Target, a bacterial macro domain-containing protein: MSENEVITSRLHAVQVEVALVLGDLTVEVVDAIVNAANNHLAHGGGVAGAICRRGGPSIQRESYTRAPVPVGEATWTSAGDLNAKYVIHAVGPRWGEGDEDEKLANAVQSSLDIANRPDLEIKTVSMPAISTGIFGFPLKRAAEVILSAIHDWLNSHPDTQLKIIRLCLFDRQTLNTFDSLLDDCFGD

Starting nanobody (VHH): QVQLVESGGGLVQAGGSLRLSCAASGSISSIDEMGWYRQAPGKERELVAAIELGNGFTYYADSVKGRFTISRDNAKNTVYLQMNSLKPEDTAVYYCAASDGYKQLLYWGQGTQVTVSS

The site comprised the target's loops at N38 to G46, R94 to W95, A129 to G136 and F170 to D171, along with D24 and helical residues including V47, A50 and R53. In the starting design, CDR1 met target G45, G46, R53 and I134, CDR2 lay against N38 to G44 and R94, and CDR3 reached D24, A50 and F170. Numbering is sequential along each chain and follows no antibody scheme. Every structure and binding outcome here was predicted by computation, not measured.

## Mutant 1: positions 54 and 99

G54->S in CDR2 and S99->A in CDR3 left the prediction about level, so the starting design stayed. Binder S54 gained a hydrogen bond to the backbone of target G44, but neighboring N55 lost its contact with that glycine, possibly an even trade. Position 99 went from grazing target I134 to having no steady partner.

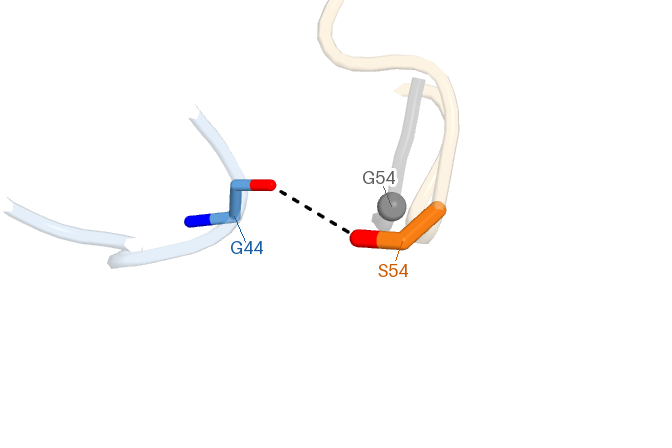
G54->S beside target G44, with the old side chain gray, the new one orange and target residues blue. The close-ups each come from a single predicted structure, whose polar contacts are dashed; the text follows the consensus of the predictions, so the two can differ.

## Mutant 2: positions 57 and 59

With F57->Y and Y59->E in CDR2, the mutant came out ahead in the prediction and became the best design so far. Y57 kept the ring's packing against target N38, H40 and A42 and added a hydrogen bond to H40, which its hydroxyl makes possible. E59 formed a salt bridge with target R94, where tyrosine had only packed. Either swap could have supplied the gain.

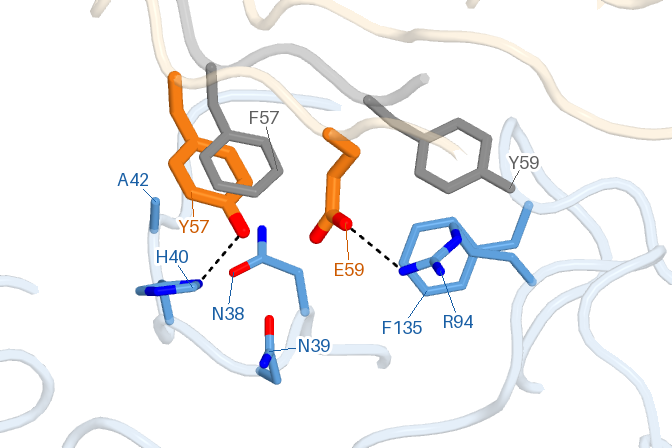
F57->Y and Y59->E with target N38, H40, A42 and R94.

## Mutant 3: positions 101 and 102

The predicted effect of G101->D and Y102->L in CDR3 was strongly negative. No reliable binding pose emerged. Binder G101 had sat just beside target G46, A50 and R53, while Y102 had packed and hydrogen-bonded with R53. Aspartate might seem to suit that arginine, but there may have been little room for it.

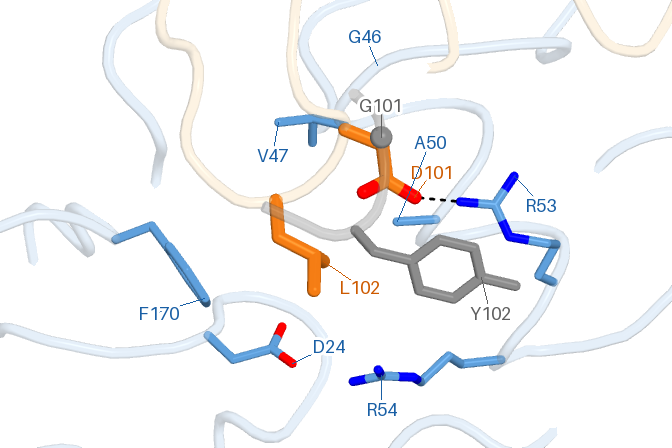
G101->D and Y102->L near target G46, A50 and R53.

## Mutant 4: positions 59 and 103

E59->Y and K103->R put the mutant far behind in the prediction. Binder position 59 traded its salt bridge with target R94 for packing, and Y57 lost contact with target N38. In CDR3, R103 rested on target F170 just as lysine had. These modest changes did not clearly explain so large a drop.

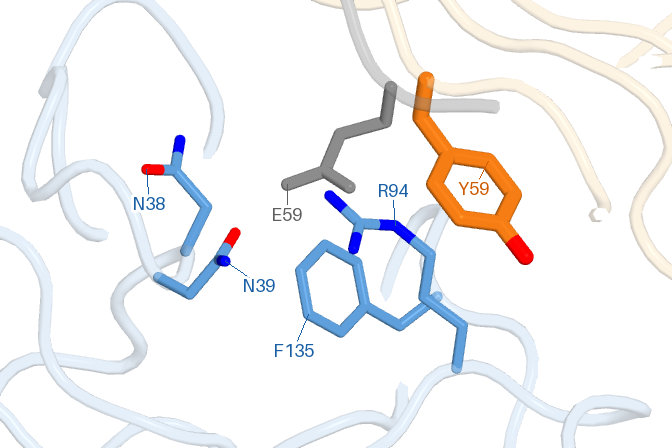
E59->Y near target N38, R94 and F135.

## Mutant 5: positions 99 and 102

S99->G and Y102->L had a positive predicted effect, making this the best design so far. Binder position 102 left target R53 and settled against D24, A50 and F170, a partly nonpolar patch that plausibly suits leucine. G99 had no steady contact but may have let CDR3 adjust. Binder G54 also gained a backbone hydrogen bond with target G44. Since mutant 3 shared L102, its D101 became the likelier source of that setback.

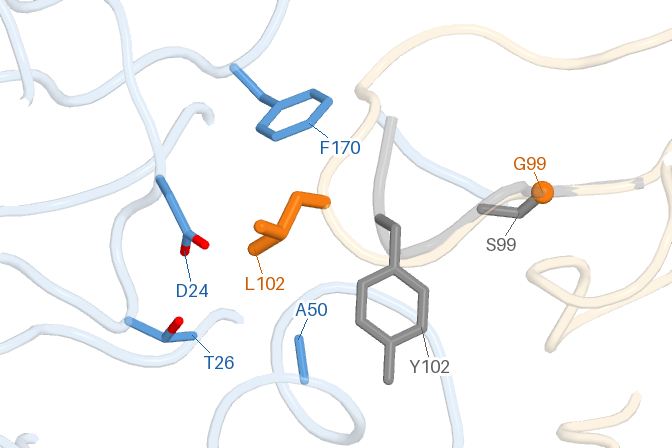
Y102->L and S99->G with target D24, T26, A50 and F170, the old binder laid onto the new pose.

## Mutant 6: positions 50, 97 and 101

Combining A50->V, A97->D and G101->H left the mutant well behind in the prediction, with no dependable pose. Binder A50 had packed against target I134 and A97 had brushed it, while G101 had shared a backbone hydrogen bond with target V47. Each swap added bulk, and D97 would have put a charge near a hydrophobic residue.

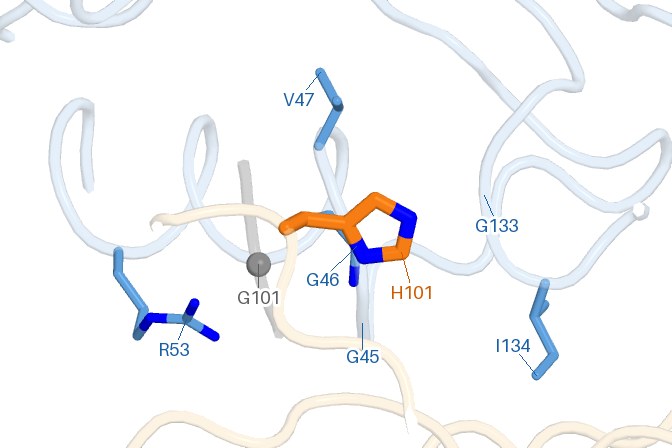
G101->H near target G46, V47 and R53, the mutant laid onto the earlier design's pose.

## Mutant 7: positions 54 and 57

For G54->V with Y57->R, the predicted effect was sharply negative, and the binder's placement was uncertain. Branched valine may have disturbed the backbone hydrogen bond between binder G54 and target G44. Arginine removed the ring that had lain on target N38, H40 and A42.

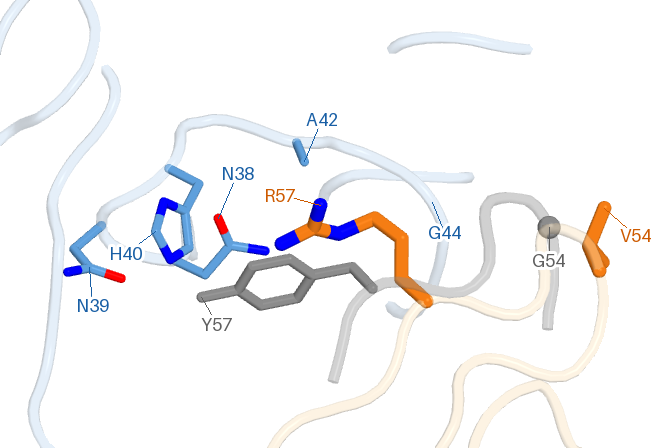
G54->V and Y57->R near target N38, H40, A42 and G44.

## Mutant 8: positions 32 and 102

D32->N in CDR1 and L102->V came out far behind, and the prediction offered no trustworthy pose. Asparagine has aspartate's shape but lacks the charge for its salt bridge with target R53. Valine may have been too short to reach target D24, A50 and F170 as leucine had.

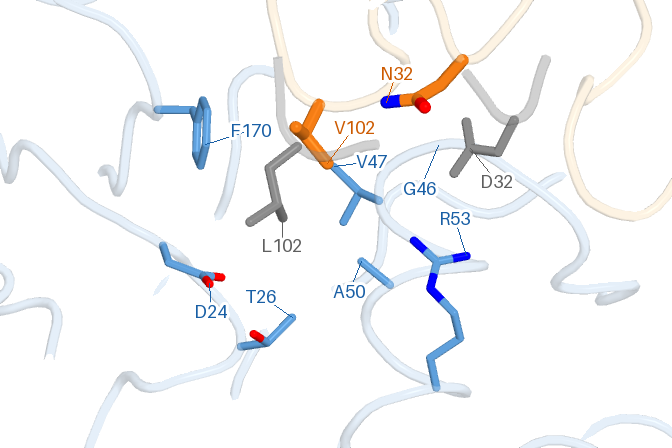
D32->N and L102->V near target D24, A50, R53 and F170.

## Mutant 9: positions 32, 101 and 102

A large negative effect was predicted for D32->E, G101->V and L102->I, again without a settled pose. Glutamate kept the charge, but its extra length may have spoiled the fit to target G45, G46 and R53. Valine and isoleucine both branch next to the backbone, which could have strained CDR3 near target V47.

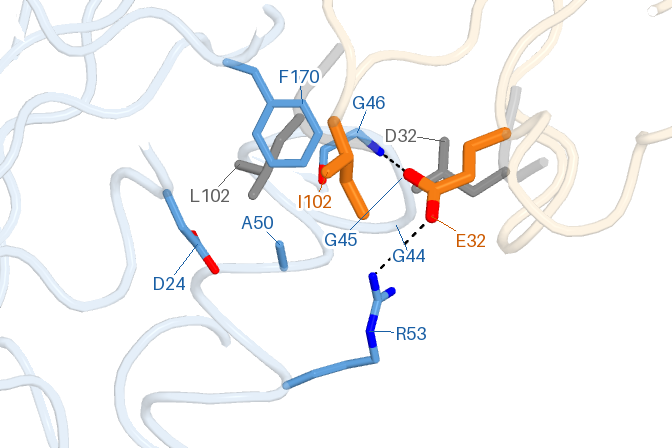
D32->E and L102->I near target G45, G46, R53 and F170.

## Mutant 10: positions 52 and 101

E52->L and G101->R dropped the mutant far behind in the prediction. Binder E52 had hydrogen-bonded to target N38 and the G44 backbone, whereas nonpolar leucine only packed on G44. R101 lost the backbone bond to target V47 and brought a positive charge close to target R53. Both changes looked unfavorable.

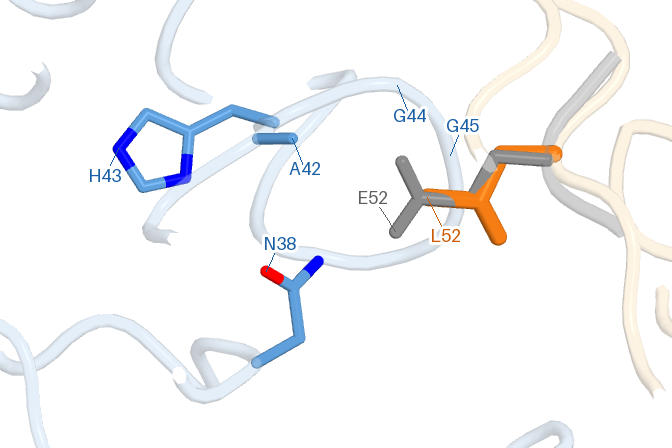
E52->L beside target N38, G44 and G45.

## Mutant 11: positions 55 and 101

The prediction for N55->G with G101->N was heavily negative and gave no credible pose. Glycine removed the binder side chain that had rested against target G44. Asparagine at 101 was neutral, hinting that charge alone did not explain the trouble near target V47.

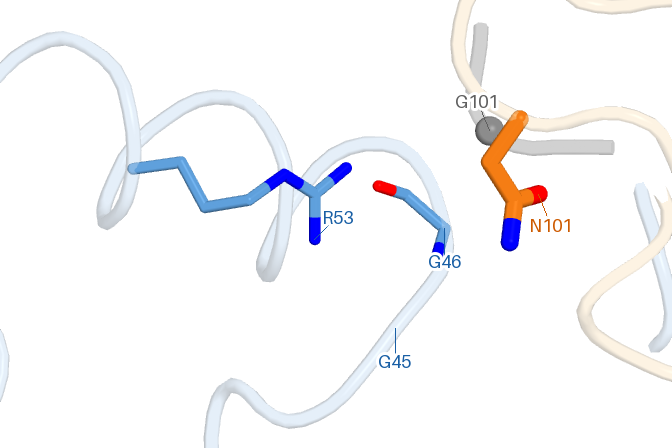
G101->N near target G45, G46 and R53.

## Mutant 12: positions 57, 101 and 106

Y57->F, G101->A and L106->Y came out a long way behind in the prediction, with the pose unresolved. Phenylalanine lacked the hydroxyl for hydrogen bonds to target N39 and H40, although the starting design had bound with F57 in the model. Alanine added a methyl near target V47, and tyrosine enlarged the residue lying on target G133 and I134. Either might have caused crowding.

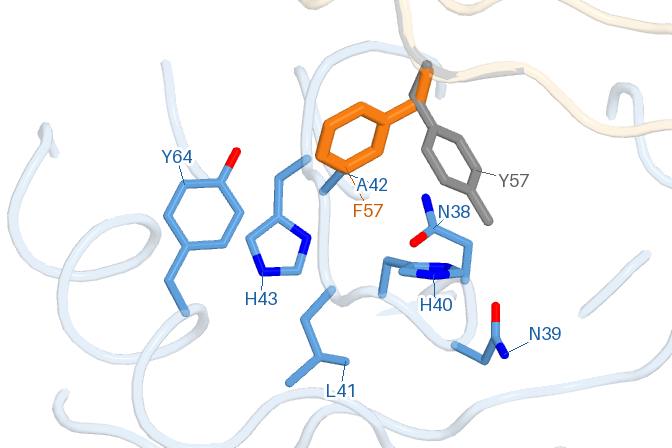
Y57->F near target N38, N39, H40 and A42, the mutant laid onto the earlier design's pose.

## Mutant 13: positions 33, 57 and 102

Together, E33->L, Y57->R and L102->F had a strongly negative predicted effect. Binder L33 kept contact with target I134 and added G45, but R57 retained only its packing on target N38. F102 shifted from target D24 and F170 toward R53 and R54, suggesting that the ring fitted leucine's spot less well. Binder E52 also lost its hydrogen bond to target N38.

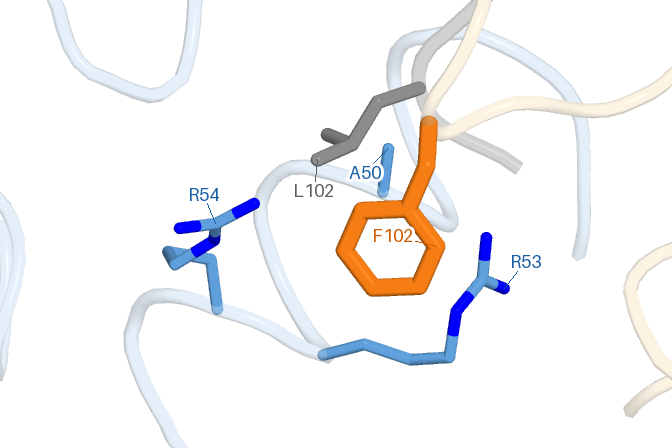
L102->F with target A50, R53 and R54, the old binder laid onto the new pose.

## Mutant 14: positions 33, 57 and 101

E33->L, Y57->L and G101->H finished far behind in the prediction, which could not place the binder with confidence. Leucine at binder 57 offered neither a flat ring nor a hydroxyl to target N38 through A42. H101 again put bulk where the backbone had met target V47. The share due to L33, beside target I134, was unclear.

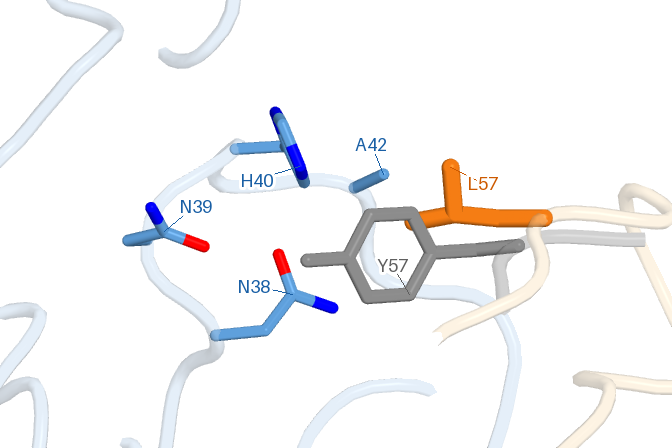
Y57->L near target N38, N39, H40 and A42.

## Mutant 15: positions 35, 59 and 100

G35->A, E59->Y and D100->E came out ahead in the prediction, and this mutant became the best design so far. Binder A35 packed against target I134, which glycine had only grazed, so its methyl may have filled a small gap. Y59 gave up the salt bridge with target R94 and the contact with F135, but still packed on R94. Position 100 had no steady partner before or after. The salt bridge thus appeared dispensable, shifting suspicion in mutant 4 toward K103->R, though the backgrounds differed.

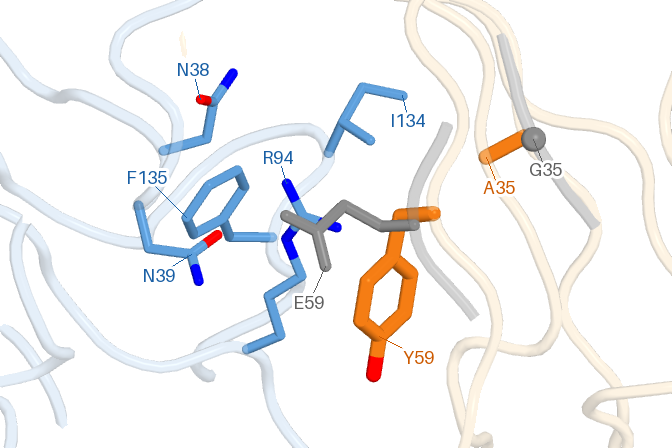
G35->A and E59->Y with target R94, I134 and F135.

## Mutant 16: positions 32 and 59

The predicted effect of D32->S and Y59->M was large and negative. Binder S32 kept the packing on target G45 and the hydrogen bond to the G46 backbone, but lost the salt bridge with R53. M59 still packed on target R94 and added F135, so the missing charge at 32 was the likelier cause.

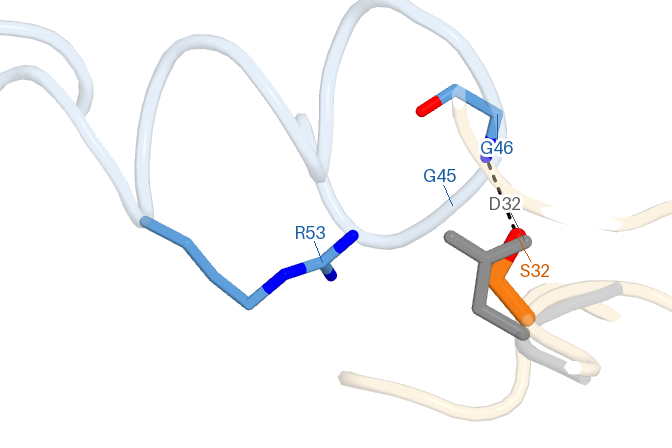
D32->S beside target G45, G46 and R53.

## Mutant 17: positions 101, 102 and 104

With G101->S, L102->Q and Q104->R, the mutant fell far behind in the prediction. Binder S101 made a backbone hydrogen bond with target V47, and Q102 hydrogen-bonded to target D24 and the L25 backbone while losing T26 and A50. R104 left target D171 and T174 for L139, and binder L105 lost its packing on target D171 and Q173. The new polar bonds apparently did not make up for this loosening of CDR3.

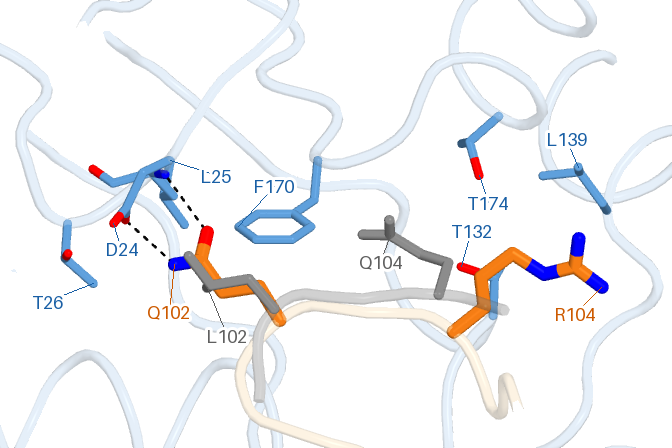
L102->Q and Q104->R with target D24, L25, L139, F170 and T174.

## What the predictions favor

The overall best was mutant 15, which came out far ahead of the start with a confidently predicted interface. It carried G35->A, F57->Y, S99->G, D100->E and Y102->L, with position 59 back at tyrosine.

Final nanobody: QVQLVESGGGLVQAGGSLRLSCAASGSISSIDEMAWYRQAPGKERELVAAIELGNGYTYYADSVKGRFTISRDNAKNTVYLQMNSLKPEDTAVYYCAAGEGLKQLLYWGQGTQVTVSS

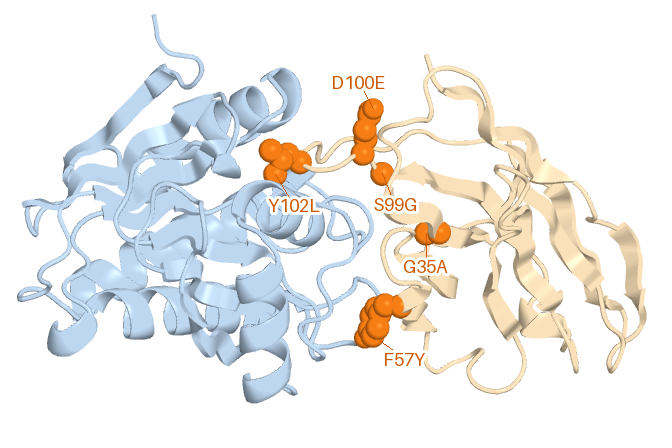
The final complex, with the target pale blue, the binder pale orange and side chains that differ from the start as orange spheres.

No swap was tested alone, so preferences at single positions are inferences. In CDR1, the predictions favored a short acid, D32, against target G46 and R53, and a small nonpolar A35 beside target I134. Binder E33, Y37 and L106 also held the target's I134 loop. In CDR2, they favored polar E52 for target N38 and G44, G54 close to the G44 backbone, and a ring bearing a hydroxyl, Y57, on target N38, H40 and A42. Target R94 accepted either tyrosine or glutamate at binder 59.

In CDR3, the predictions favored G101 beside target V47, L102 across target D24, T26, A50 and F170, and K103, Q104 and L105 along target F170 to T174. Every mutant with a side chain at binder 101 fell far behind, even with alanine or serine. The other changes to avoid, on this computed evidence, were altering D32, removing the polar group at 52 or the ring at 57, and replacing L102 with a beta-branched, aromatic or polar residue.